# A minibinder against a HicB family antitoxin

## The starting interface

The starting design is a helical, 91-residue minibinder set against a type II toxin-antitoxin system HicB family antitoxin from Rhodospirillales. Every structure and every gain, loss or neutral result here is a computational estimate, not a measurement.

Target sequence: MMEYKGYKAQIDFDNDAGVFVGEVINTHDGITFTGRSVDELRESFRRAVDDYLDLSCDMGGDGEQPFSGRLSIRINPILHRAIADCAAREGKSLSAWIADCLGRAAGVAKVKAS

Starting binder: SRRRKLRRIVRLLERMSFKQLVEYVEEVFEESDAPEPDRAVFRRIKREVIENGGDEPLSPRDARRLRSLARRYMRRVPPDEALAIAERILR

Binder helix 1 rests against target Leu55, Asp58 and Met59. Helix 3 meets the target's strands around Asp14, Val19 and Thr34. The arginine-rich helix 4 reaches from those strands to target Asp51 and Leu55.

Each trial mutates the baseline, the best binder so far, and is compared with it. Mutated residues always belong to the binder.

## Helix 1 and the target's helical patch

Trial 1 changes Arg3 to Tyr and Arg47 to Tyr, and computed binding goes down. Tyr3 still touches target Met59 but not Gly60, and binder Arg7 loses its hydrogen bond to the Met59 backbone. Binder position 47 has no steady target contact either way, which suggests, without proving, that the cost arises in helix 1.

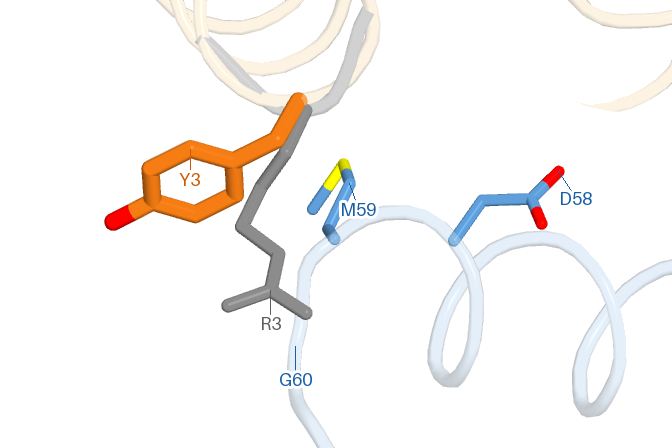
Arg3 to Tyr beside target Asp58, Met59 and Gly60, with the old side chain gray, the new one orange and target residues blue. These views use one predicted model apiece and draw its polar contacts as dashes; some don't hold up in repeat predictions, and the text doesn't count them.

Trial 2, Arg3 to Pro with Ser68 to Ala, is predicted to be tolerated but is not kept. Pro3 contacts only target Met59. Ala68 stays against target Thr32 without serine's hydrogen bonds to its side chain and backbone, so those bonds appear dispensable.

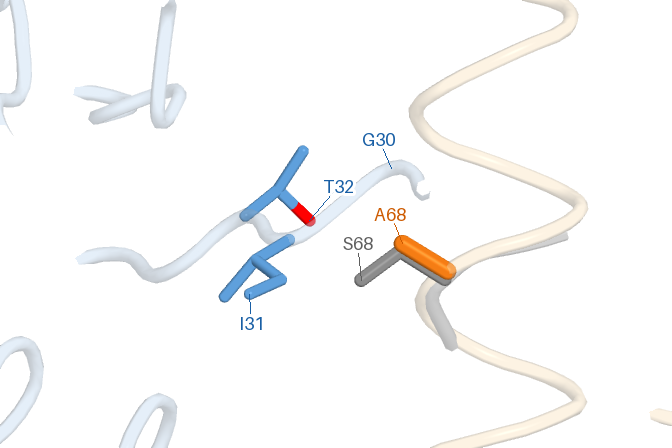
Ser68 to Ala beside target Gly30, Ile31 and Thr32.

Trial 3 pairs Leu6 to Phe with Arg44 to Glu, leaving computed binding about level and the baseline unchanged. Phe6 covers the same target residues as leucine. Glu44 gives up a salt bridge to target Asp14 and brings like charge near Asp16. New contacts, including binder Val41 against target Thr34, may compensate.

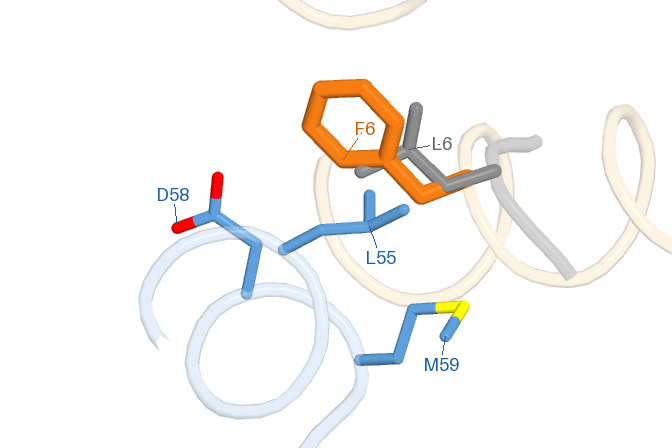
Leu6 to Phe beside target Leu55, Asp58 and Met59.

Trial 4, Leu6 to Arg with Arg76 to Lys, underperforms in silico. Arg6 trades leucine's nonpolar contacts for a salt bridge to target Asp58, while Lys76 preserves the bridge to target Asp51. Binder Arg2 loses its own bridge to Asp58, and binder Arg3 leaves target Met59 and Gly60. Neither mutation can be blamed alone.

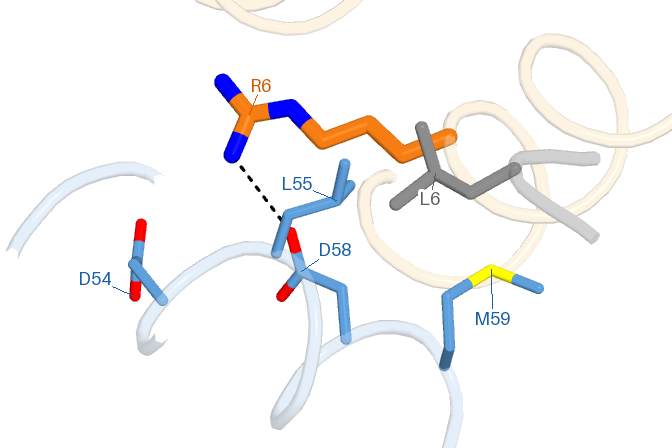
Leu6 to Arg beside target Asp54, Leu55, Asp58 and Met59.

## Across the target's strands and helix

Trial 5 changes Arg64 to Asp and Met74 to Trp, and the modelled interface deteriorates. Trp74 leans on target Leu55 as methionine does. The likelier cost is Asp64, which replaces a salt bridge to target Glu23 with two neighboring negative charges.

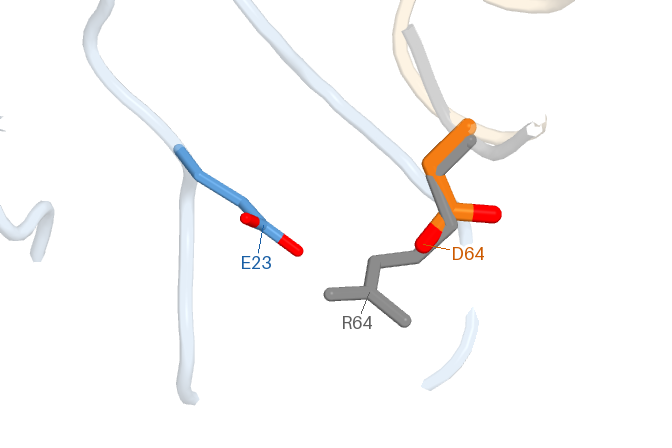
Arg64 to Asp beside target Glu23.

Trial 6, Val41 to Arg with Arg76 to Ile, is predicted to be severely damaging. The binder can no longer be placed reliably, so its new contacts are unknown. In the baseline, Val41 grazes target Ala17, Val19 and Val21, a nonpolar patch that may not accommodate arginine. Isoleucine also cannot replace Arg76's salt bridge to target Asp51.

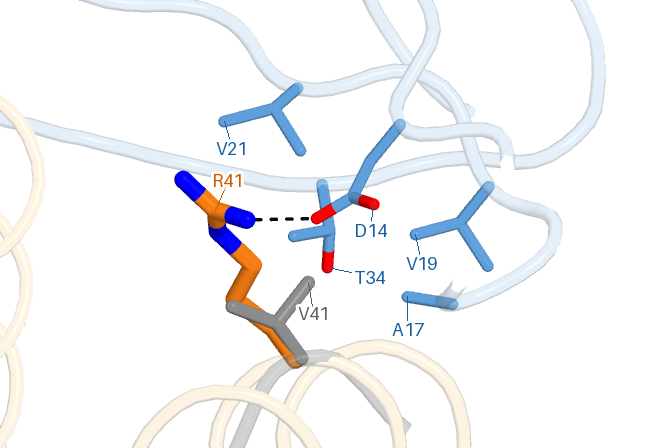
Val41 to Arg, with target Asp14, Ala17, Val19, Val21 and Thr34.

Trial 7 combines Leu6 to Arg with Arg75 to Leu and outperforms the baseline in silico, so both mutations carry forward. Leu75 gives up arginine's bridge to target Asp58 and lies against Asp51 and Leu55. Arg6 now bridges to Asp58 while touching target Leu55, as binder Val10 also does. Since Arg6 also appears in the unfavorable trial 4, its value seems to depend on context, perhaps on less competition for Asp58.

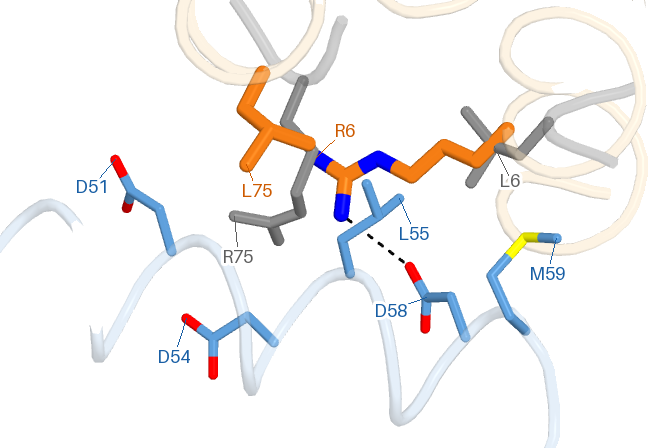
Leu6 to Arg and Arg75 to Leu beside target Asp51, Leu55 and Asp58.

Trial 8, Arg2 to Asp with Arg44 to His, is computed to be unfavorable. Asp2 loses a faint contact with target Asp58, and His44 touches target Asp16 but forfeits the salt bridge to Asp14. Removing positive charge beside these acidic patches plausibly weakens the modelled attraction.

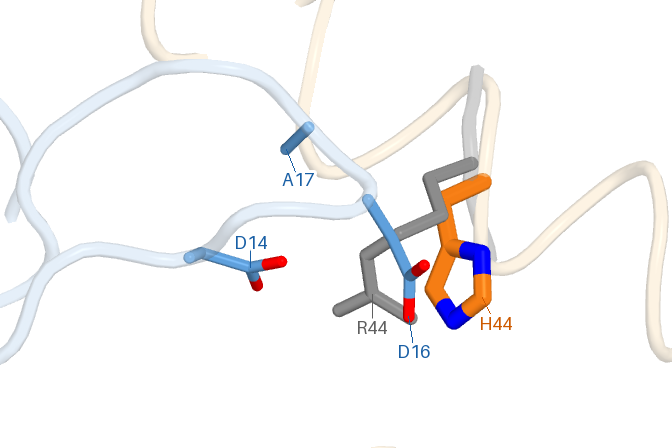
Arg44 to His beside target Asp14, Asp16 and Ala17.

Trial 9 changes Val41 to Phe and Leu75 to Asn, and computed binding falls sharply. No trustworthy bound arrangement emerges. Phenylalanine may be too bulky for valine's place over the strands, and polar asparagine may be a poor substitute for leucine against target Leu55.

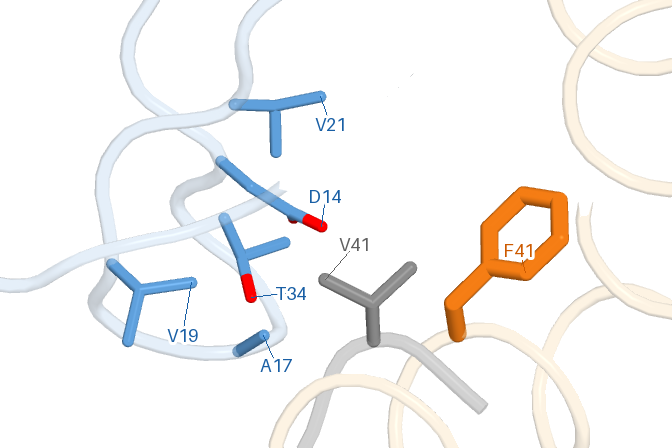
Val41 to Phe, with target Ala17, Val19, Val21 and Thr34.

Trial 10, Arg3 to Asn with Arg64 to Leu, is predicted to be damaging. Asn3 stays against target Asp58. Leu64 touches target Glu23, Gly30 and Thr32, but this apparently does not repay the lost salt bridge to Glu23. Binder Arg65 also loses its bridge to target Asp12.

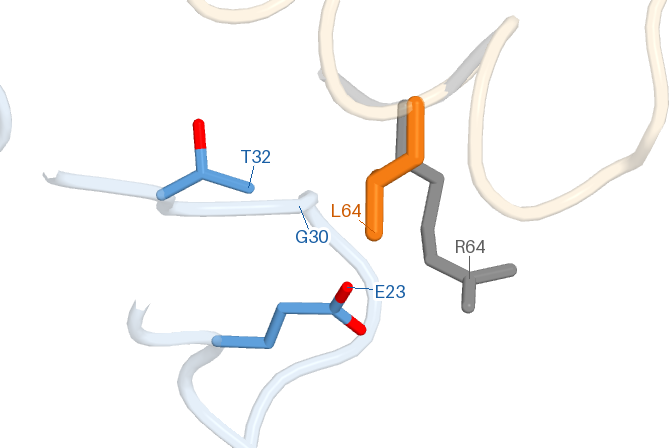
Arg64 to Leu beside target Glu23, Gly30 and Thr32.

Trial 11 pairs Pro37 to Val with Arg64 to Ser and underperforms in silico. Val37 keeps proline's contacts, although neighboring Asp38 loses its backbone hydrogen bond to target Thr34. Ser64 scarcely reaches target Glu23. Asp, Leu and Ser at position 64 all accompany a decline, suggesting that arginine's bridge matters, though none is tested alone.

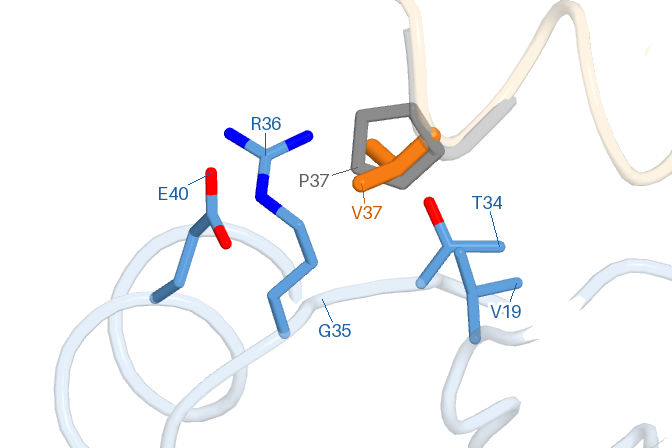
Pro37 to Val beside target Val19, Thr34, Gly35 and Arg36.

Trial 12 changes Val41 to Ala and Leu75 to Lys, and the modelled interface deteriorates greatly. Ala41 no longer reaches target Asp14 or Val21. Lys75 gains salt bridges to target Asp54 and Asp58, but binder Arg6 loses its close fit against Leu55 and Asp58. Extra charge pairs seem unable to replace nonpolar contact here.

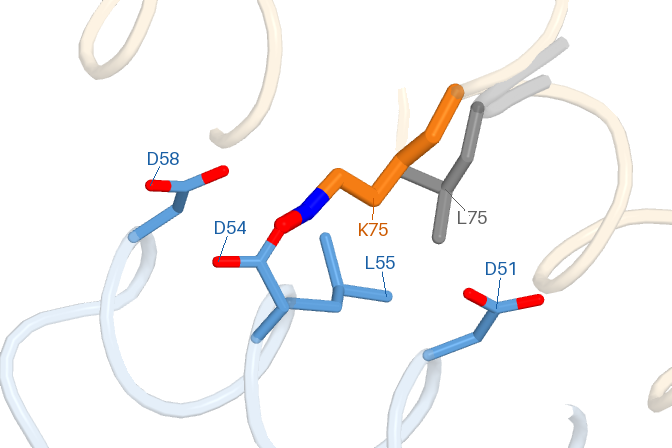
Leu75 to Lys beside target Asp51, Asp54, Leu55 and Asp58.

Trial 13, Val41 to Ile with Arg65 to Ile, is predicted to be advantageous and becomes the baseline. Slightly larger than valine, Ile41 turns glancing contacts with target Asp14, Val21 and Thr34 into firm ones. Ile65 sheds bridges to target Asp12 and Asp14 and sits against Val21 and Thr32, while binder Arg61 switches from Asp12 to Asp14. Together, the isoleucines probably shield target Val21 better from water.

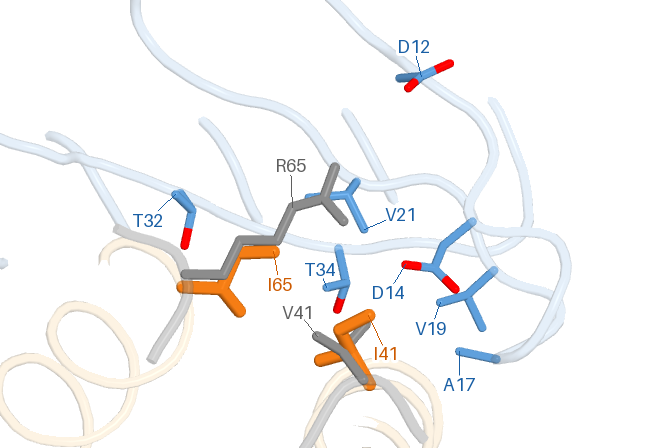
Val41 to Ile and Arg65 to Ile beside target Asp14, Val21, Thr32 and Thr34.

## Polar contacts and the surrounding surface

Trial 14 changes Asp38 to Thr and Arg76 to Glu, and computed binding goes down. Thr38 retains the hydrogen bonds to target Thr34. Glu76 removes a like-charge approach to target Arg47 but loses the bridge to target Asp51, a plausible cause of the decline. Binder Arg72 also loses its hydrogen bond to the backbone of target Thr32.

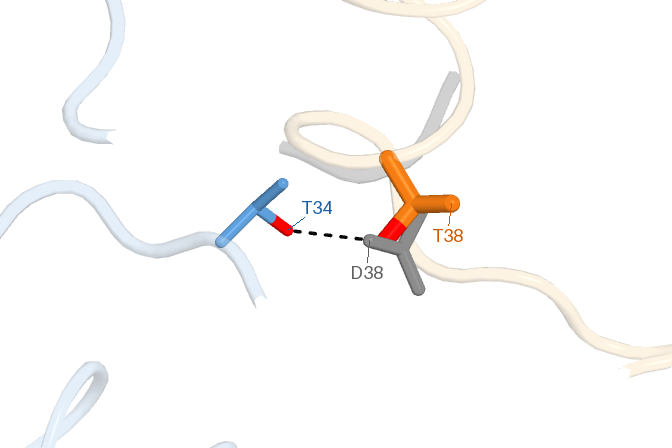
Asp38 to Thr beside target Thr34.

Trial 15, Arg61 to Lys with Ala63 to Ser, is computed to be neutral and is not carried forward. Lys61 pairs with target Asp12 instead of Asp14, apparently an even exchange. Position 63 has no lasting target contact in either form.

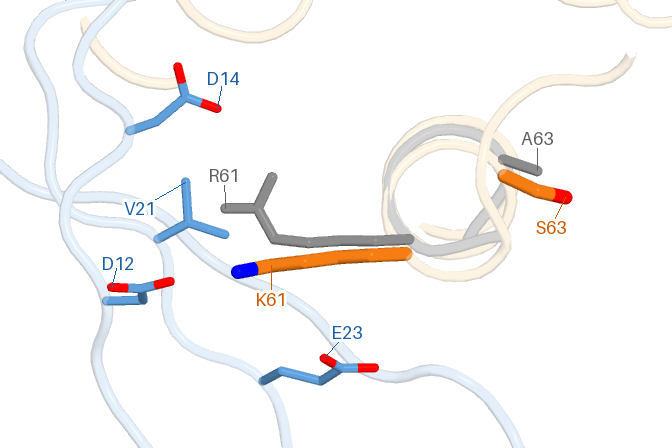
Arg61 to Lys and Ala63 to Ser, with target Asp12, Asp14, Val21 and Glu23.

Trial 16, Val28 to Met with Glu30 to Asp, is predicted to be tolerated, and the baseline stands. Both positions lie in helix 2 without steady target contact before or after, which probably explains why little changes.

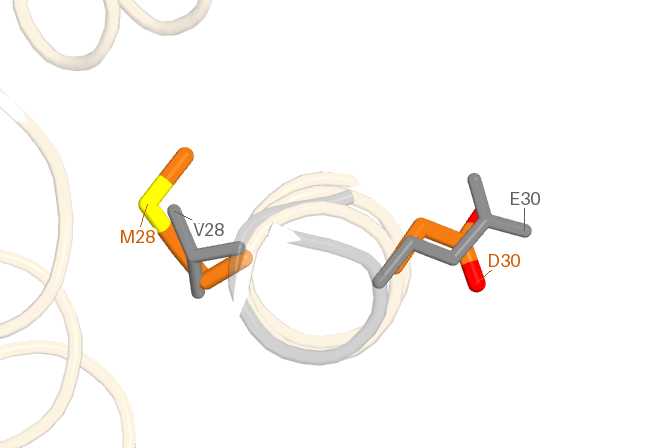
Val28 to Met and Glu30 to Asp, with no target residue close enough to draw.

## The whole interface

The best design comes from trial 13 and carries Leu6 to Arg, Val41 to Ile, Arg65 to Ile and Arg75 to Leu. It far outperforms the start in silico, and its interface is confidently predicted.

Final binder: SRRRKRRRIVRLLERMSFKQLVEYVEEVFEESDAPEPDRAIFRRIKREVIENGGDEPLSPRDARILRSLARRYMLRVPPDEALAIAERILR

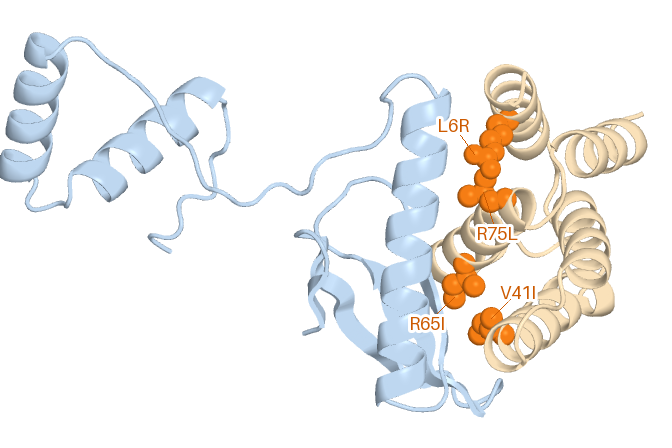
The final complex, with the target pale blue, the binder pale orange and side chains that differ from the start as orange spheres.

The predictions favor medium-sized aliphatic side chains over the target's nonpolar patches: binder Ile41 and Ile65 around target Val21, and binder Leu75, with Val10 and Met74, around target Leu55. Nearby, they favor positive charge facing the target's acids, with binder Arg6 at Asp54 and Asp58, Arg64 at Glu23, Arg76 at Asp51, and Arg or Lys at position 61 near Asp12 and Asp14. Binder Pro37 and Asp38 supply close contact and hydrogen bonds at target Thr34, while positions 28, 30, 63 and 68 appear more forgiving.

Because the mutations come in pairs, these preferences remain inferences. The predictions argue against a tiny, aromatic or charged residue at binder position 41, a polar or charged replacement for Leu75, and giving up the arginines at positions 64 and 76.